Engineer: An arginine on the target meets the starting minibinder through a salt bridge, a backbone hydrogen bond and side-chain packing. It belongs to the DNA-directed RNA polymerase sigma-70 factor from Actinomycetes.

The target sequence is: MITAPDAFTAVFDAHYTEIHRYLGRRAGLDVAEDLAAETFLIAFRQRKLFDASVGEIRPWLYGIATNLLRRHRRAELRHYRALARTGPPPDDDGHDQRVVDRLTAGVTIARLAELLSRLSTGERDVVLLVAYAGLSYAEVAHALNVAEGTVASRLSRARTKMREALGVEA

The starting binder is: MSKREERRMLSELFEMGARLLFGNPTEEEKAELKRLIEELDEQDSFESDPVIIVLIVIHWIIT

Backbone model:
């Protein structure tokens, strides 16, 4: 019986599935439920520190979840590397442009998964909070407790690394 | 959707992503890629699969 206010129950109901998917996609199903539960336990314990006049609920929850993922870095990196097991779909139509596109499609899966594993922790967190979670730079800065300029520079470097490694012109 | 259909859709999405990465995609093509990723994202098989992250990042690189 507890002391959870009705407002926090609504936060859990509104956001649990989203956070669970984020954690599972980053670190695997084996840890996703425990990390999601821990995210909401931390959020509940810290709810009096949350300042709605300064930030949004989603960025705050993603910040907590992302911090927990740092303790599971090995699981996350293995999760991305396991993606290479999927392999490229076969298609042998023989066109020069199609052959390059087919090879690039197969290389893109493995290479991008490898690149995600090789980004710095800060770069990977910023990329996924922006691209996956749809947070603004200001929201990411708040979620990760870094300057907005740091978010912008990490994002820019990560985007450049990925485009160069994939052979895409900037 | 069967496992085979999901694999086929996944491979088609990566082919499309690669084609758009190396071409000059129209806004309509970018939006179609996003729509198809969202359709795949809705499948239970991908709830914890990092392949969704890879597709989303490809789309993000394109846009």

How should I read the edits to this binder?

Analyst: That arginine is Arg25. All structures and shifts in binding here are computed, with no experiment to confirm them. Each design is compared with the baseline, the best design so far.

Engineer: What does phenylalanine 14 to arginine do in the first helix?

Analyst: Predicted binding is stronger, and this becomes the baseline. Both side chains rest against target Ile109. Elsewhere the binder gains packing on target Ala105, Thr108 and Ile109, while its Phe22 leaves target Thr104, so the benefit may come from a small shift in fit.

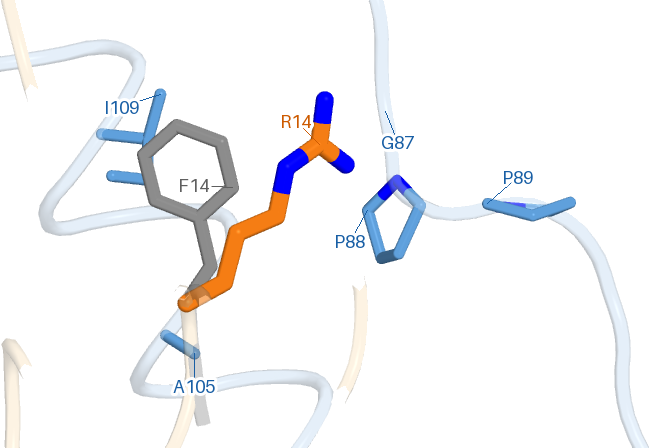
Phenylalanine 14 (gray) to arginine (orange), with target residues including Ala105 and Ile109 in blue. In every panel, a dashed line is a polar contact in that particular model; the text goes by what most predictions agree on, which may be fewer bonds.

Engineer: And proline 50 to serine, in the loop before the third helix?

Analyst: The ranking is about the same, so proline stays. Serine keeps target Leu83 but gives up His79 and Tyr80, which suggests that this position can spare those contacts.

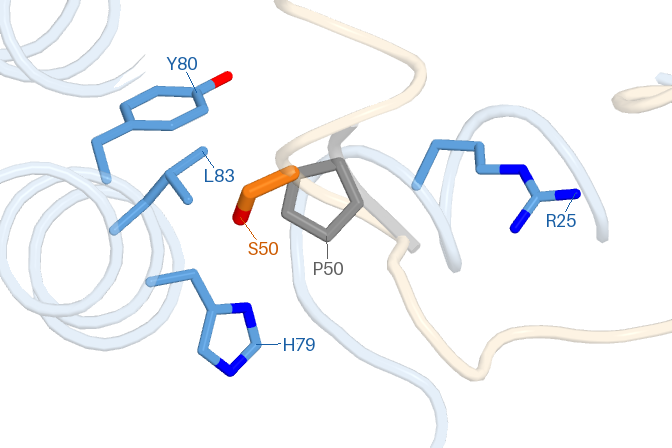
Proline 50 to serine, near target His79, Tyr80 and Leu83.

Engineer: What about leucine 21 to tyrosine in the first helix, with valine 54 to alanine in the third?

Analyst: That design ranks far lower, with no reliable bound arrangement. In the baseline, Leu21 touches target Val168, and Val54 sits among target Leu83, Ile109, Leu112 and Ala113. Added bulk at one site or a cavity at the other could be responsible.

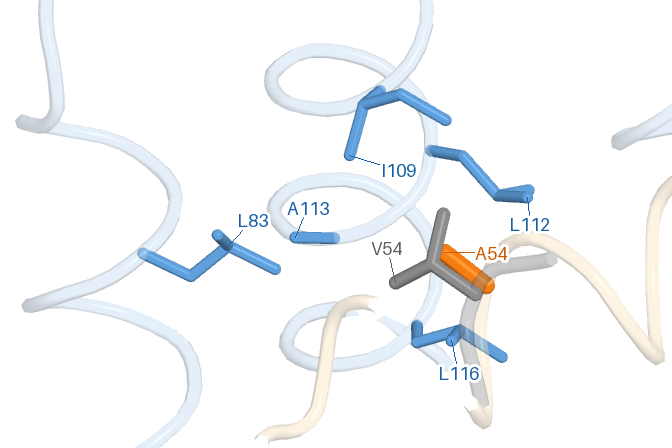
Valine 54 to alanine, among target Leu83, Ile109, Leu112 and Ala113.

Engineer: Isoleucine 52 to tyrosine with isoleucine 58 to phenylalanine, both in the third helix?

Analyst: The modelled interface deteriorates sharply. Tyr52 keeps target Arg25 and adds Tyr132, while Phe58 still meets target Leu112. However, the binder's first helix loses packing on target Arg102, Ala105 and Thr108, perhaps because the larger rings change how the binder sits.

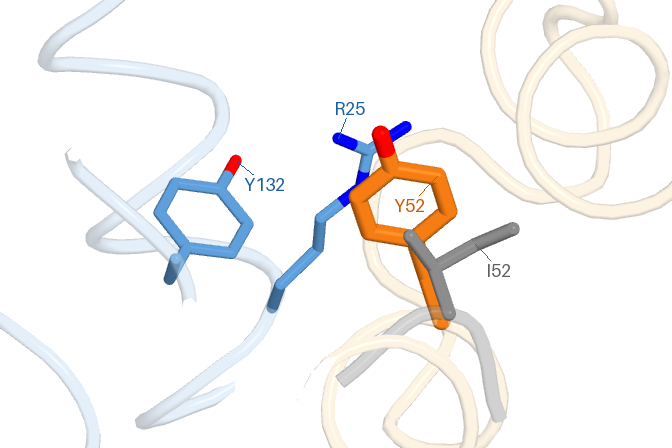
Isoleucine 52 to tyrosine, beside target Arg25 and Tyr132.

Engineer: How does phenylalanine 46 to methionine, in the loop, fare with isoleucine 52 to arginine?

Analyst: Predicted binding is weaker. Position 46 loses its backbone hydrogen bond to target Arg25 and only grazes Leu29. Arg52 lies against target Arg25 as isoleucine does, but brings positive charges together, a likely cost.

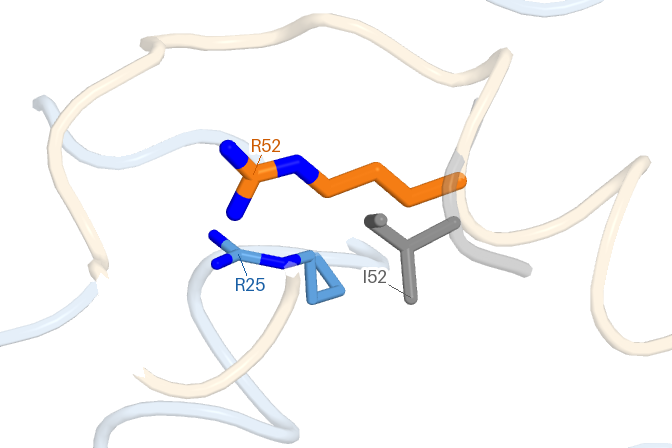
Isoleucine 52 to arginine, beside target Arg25.

Engineer: Take glutamate 15 to valine in the first helix, with isoleucine 56 to tyrosine in the third.

Analyst: The modelled interface improves, and both edits join the baseline. Position 15 moves from target Arg102 and Ala105 to Asp101 and Arg102. Tyr56 keeps target Ala131 and Tyr132, possibly covering them better with its broad ring. This pair alone cannot show which edit helps.

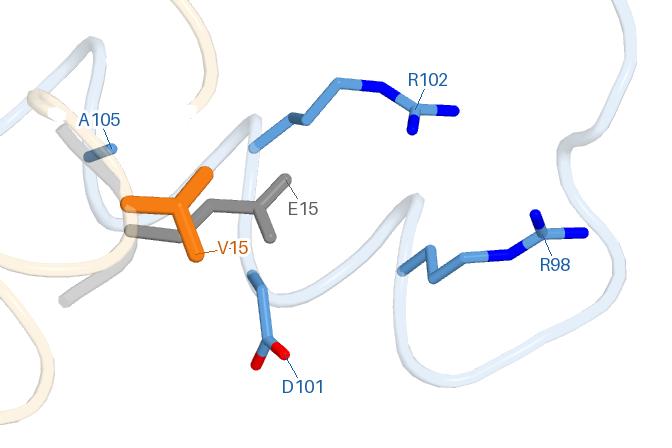
Glutamate 15 to valine, near target Asp101, Arg102 and Ala105.

Engineer: What happens with leucine 21 to arginine?

Analyst: Predicted binding is much weaker. Leucine's contact with target Val168 disappears, and arginine merely brushes Thr104. The binder's neighbouring Phe22 also loses target Leu166 and Val168, so a charge seems to disrupt this hydrophobic patch.

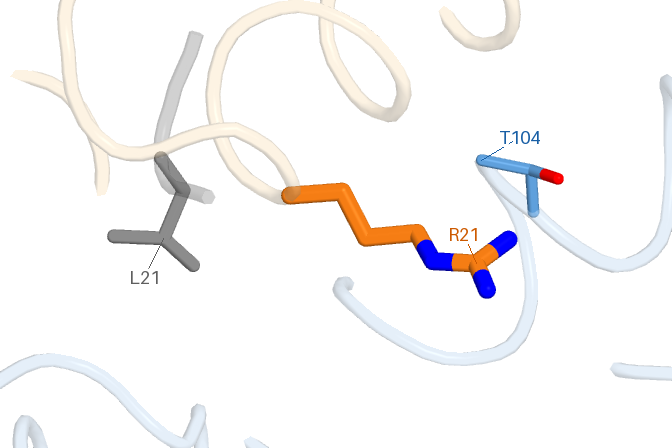
Leucine 21 to arginine near target Thr104, with the old binder overlaid on the new pose.

Engineer: And aspartate 44 to alanine in the loop, with isoleucine 61 to leucine in the third helix?

Analyst: This ranks higher, and both edits carry forward. Asp44 has no consistent partner, whereas Ala44 forms a backbone hydrogen bond to target Arg25. Leu61 keeps target Leu112, Met162 and the backbone hydrogen bonds to Arg159 and Arg163, while shifting its packing from Arg163 to Arg159. Either adjustment might supply the gain.

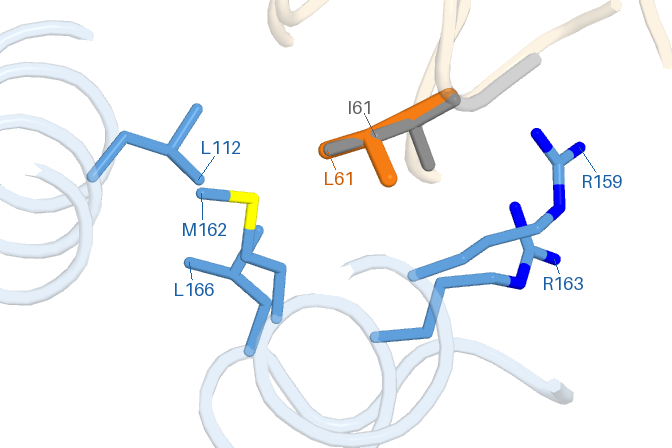
Isoleucine 61 to leucine, among target Leu112, Arg159, Met162 and Arg163.

Engineer: Alanine 18 to threonine, in the first helix?

Analyst: Predicted binding is essentially unchanged, so alanine stays. Threonine reaches beyond target Ala105 to Thr104 and Thr108, but binder Arg19 loses its salt bridge to target Asp101. The effects may cancel.

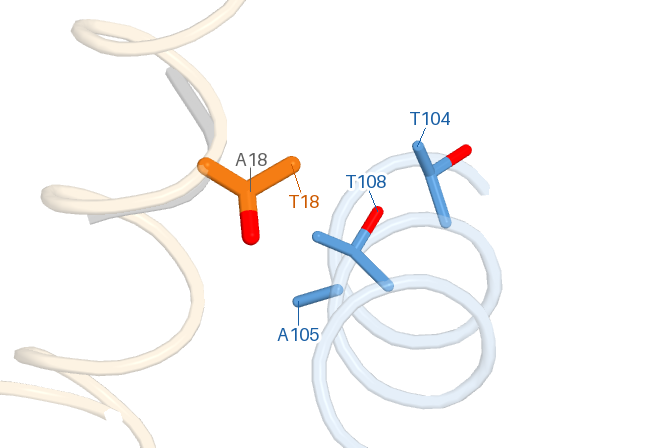
Alanine 18 to threonine, facing target Thr104, Ala105 and Thr108.

Engineer: What of isoleucine 53 to serine with leucine 61 to aspartate, both in the third helix?

Analyst: It ranks far lower, and the binder cannot be placed with confidence. Baseline Ile53 nestles against target Arg25, Tyr80, Leu128 and Tyr132, and Leu61 against target Leu112, Arg159 and Met162. Polar replacements probably sacrifice hydrophobic packing, and aspartate is costly to bury even near arginines.

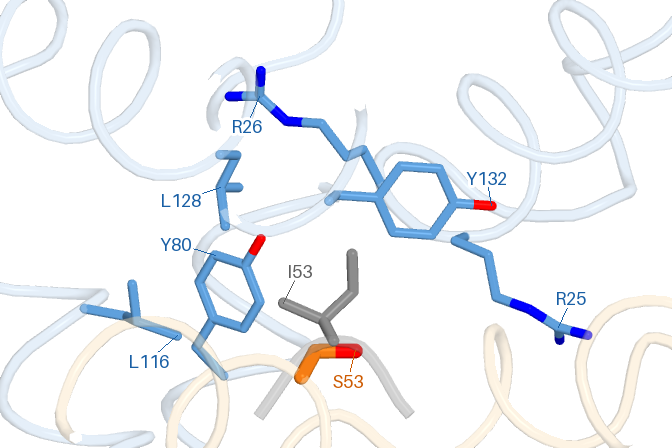
Isoleucine 53 to serine, overlaid on the baseline pose near target Arg25, Tyr80, Leu128 and Tyr132.

Engineer: Consider aspartate 41 to glutamate in the second helix, with leucine 61 to valine.

Analyst: The modelled interface deteriorates. Glu41 retains the salt bridge to target Arg25 but loses the backbone hydrogen bonds to Arg21 and Arg25. The shorter Val61 still touches target Met162 but no longer reaches Leu112. Both losses could matter.

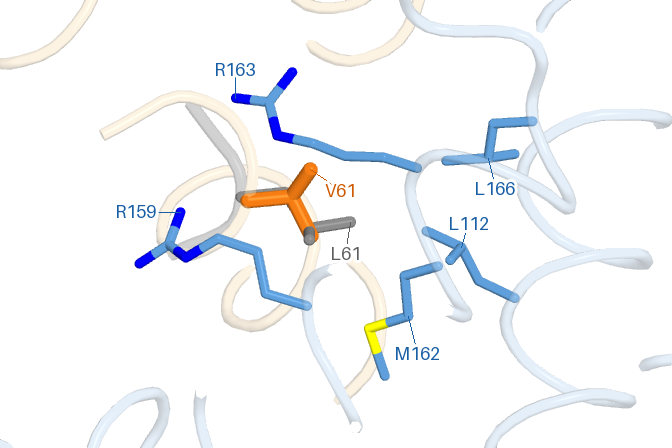
Leucine 61 to valine, near target Leu112, Met162 and Arg163.

Engineer: How about arginine 14 to serine with isoleucine 53 to threonine?

Analyst: It ranks about level, and the baseline stands. Ser14 still meets target Ile109, while Thr53 keeps only target Leu128. The contacts do not explain why shedding that much packing costs so little.

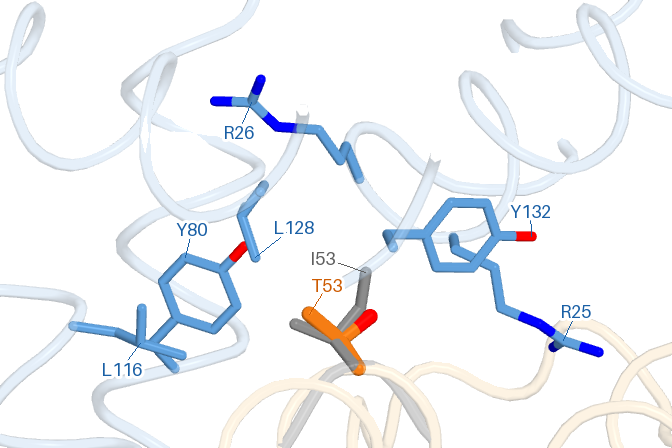
Isoleucine 53 to threonine, near target Tyr80, Leu128 and Tyr132.

Engineer: Isoleucine 52 to lysine, together with leucine 61 to isoleucine?

Analyst: Weaker binding is predicted. Lys52 keeps the contact with target Arg25 but puts a like charge beside it, as Arg52 does. Ile61 also gives up packing on target Arg159, so repulsion may be only part of the cause.

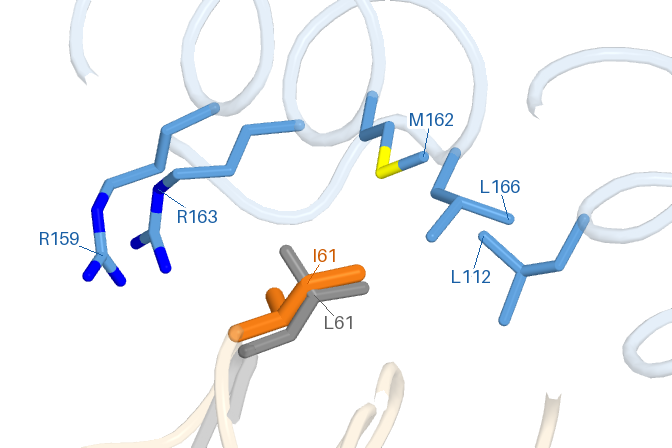
Leucine 61 to isoleucine, near target Leu112, Arg159 and Met162.

Engineer: What comes of arginine 14 to tyrosine with leucine 61 to phenylalanine?

Analyst: The modelled interface is about as good as before, and neither edit is kept. Tyr14 adds target Pro88, Arg102 and Ala105 to Ile109. Phe61 reaches target Val168 and Ala170 but loses Leu112 and the backbone hydrogen bond to Arg163. Wider contact need not raise the rank.

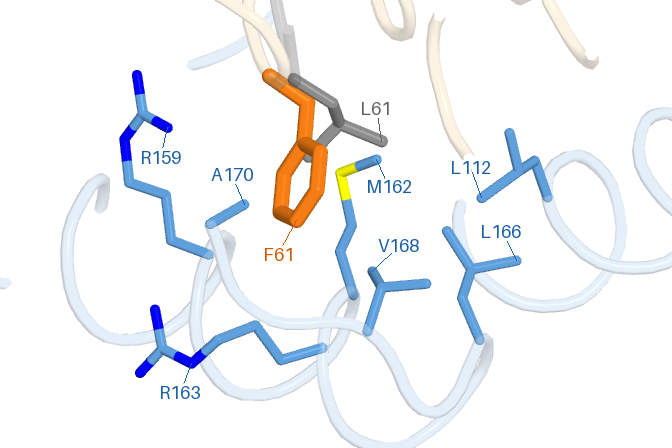
Leucine 61 to phenylalanine, near target Leu112, Met162, Val168 and Ala170.

Engineer: And valine 15 to glutamate, restoring the starting residue?

Analyst: Predicted binding hardly moves, so valine stays. Glutamate leaves target Asp101 and Arg102 and only skims Ala105. Since that costs little, Tyr56 probably accounts for the gain when positions 15 and 56 change together, although the baseline now differs.

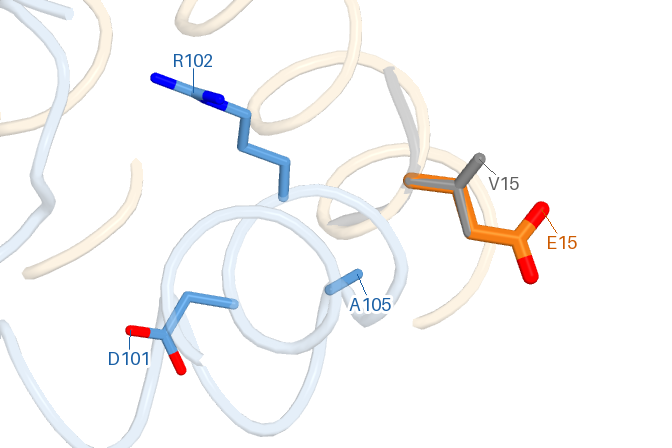
Valine 15 to glutamate, near target Asp101, Arg102 and Ala105.

Engineer: Serine 11 to alanine in the first helix, with phenylalanine 46 to methionine?

Analyst: The rank is similar, leaving the baseline in place. Ser11 scarcely reaches target Arg102, and alanine has no regular partner. Met46 keeps target His20, Arg21, Gly24 and Leu29, losing Arg25. This tolerance points to Arg52 as the likelier problem in the earlier design containing Met46.

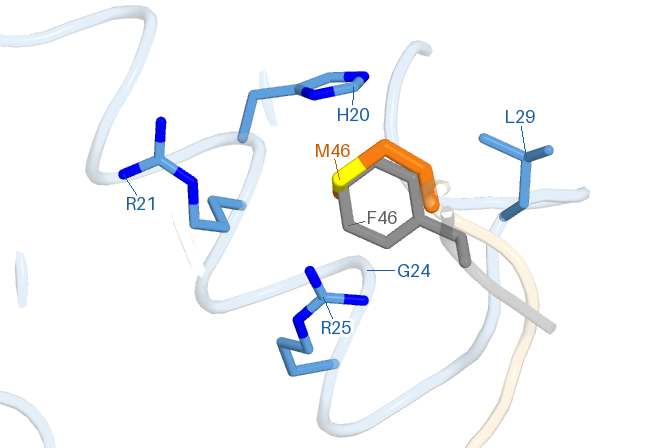
Phenylalanine 46 to methionine, beside target His20, Arg21, Arg25 and Leu29.

Engineer: What about isoleucine 52 to tryptophan with tryptophan 60 to glutamine, in the third helix?

Analyst: The design ranks much lower and has no dependable pose. Baseline Trp60 spans target Val127, Ala131, Leu155, Ala158 and Arg159, a largely hydrophobic pocket that glutamine probably fills poorly. A bulky Trp52 beside target Arg25 may also interfere.

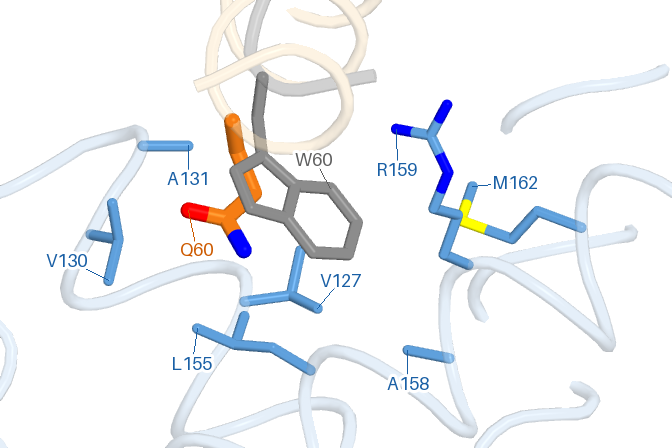
Tryptophan 60 to glutamine, among target Val127, Ala131, Leu155 and Arg159.

Engineer: And valine 54 to arginine with tryptophan 60 to tyrosine?

Analyst: The modelled interface deteriorates greatly. Arg54 hydrogen-bonds to the backbone of target Leu83 and keeps Ile109, but loses Leu112 and Ala113. Tyr60 gains target Val130 and a hydrogen bond to the Leu155 backbone, but loses Val127 and Ala158. The new polar bonds apparently cannot replace the hydrophobic fit.

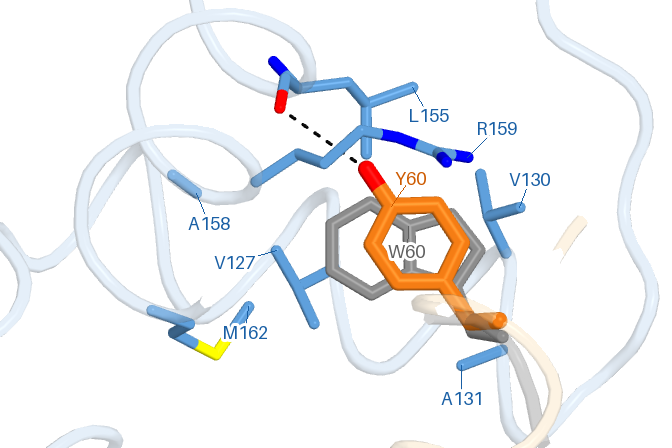
Tryptophan 60 to tyrosine, among target Val127, Val130, Leu155 and Ala158.

Engineer: How does tyrosine 56 to phenylalanine fare with leucine 61 to glycine?

Analyst: Predicted binding is far weaker, and the binder's placement is uncertain. Phenylalanine retains the ring that meets target Ala131 and Tyr132 in the baseline. Glycine removes the side chain facing target Leu112 and Met162 and tends to loosen helices, making it the likelier cause, though it is not isolated.

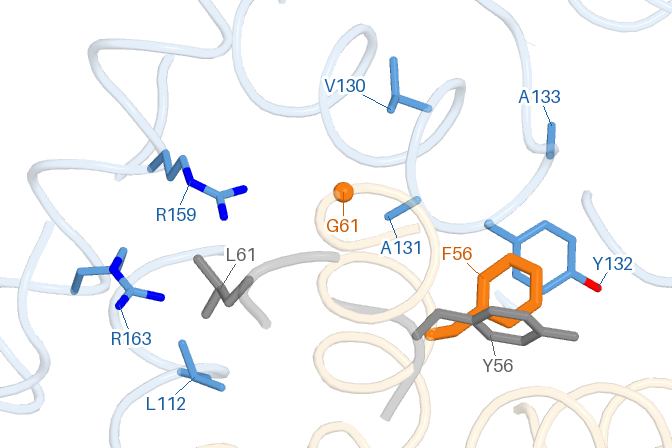
Leucine 61 to glycine and tyrosine 56 to phenylalanine, overlaid on the baseline pose near target Leu112, Ala131, Tyr132 and Arg159.

Engineer: Which design is best overall?

Analyst: The one combining phenylalanine 14 to arginine, glutamate 15 to valine, aspartate 44 to alanine, isoleucine 56 to tyrosine and isoleucine 61 to leucine. It ranks far higher than the start, with a confidently predicted interface.

Its sequence is: MSKREERRMLSELRVMGARLLFGNPTEEEKAELKRLIEELDEQASFESDPVIIVLYVIHWLIT

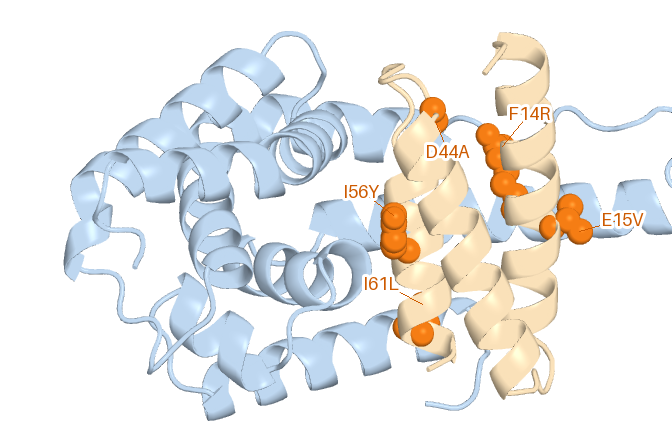
The whole final complex, with the target pale blue, the binder pale orange and side chains that differ from the start as orange spheres.

Engineer: So what does this target want from a binder?

Analyst: The predictions favor a hydrophobic face on the third helix: Val54 against target Ile109 and Leu112, Tyr56 against target Ala131 and Tyr132, Trp60 between target Val127 and Leu155, and Leu61 reaching target Leu112 and Met162. They also favor nonpolar Leu21 and Phe22 beside target Val168. Around target Arg25, the preferred arrangement uses the binder's acidic Asp41, backbone hydrogen bonds from its loop and an uncharged Ile52.

Binder positions 11, 15, 18, 46 and 50 look more forgiving, and threonine is tolerated at 53 alongside serine at 14. The predictions disfavor arginine at 21. With less certainty, because those edits come in pairs, they also argue against positive charge or large rings at 52, alanine or arginine at 54, replacing Trp60, and small or acidic residues at 61.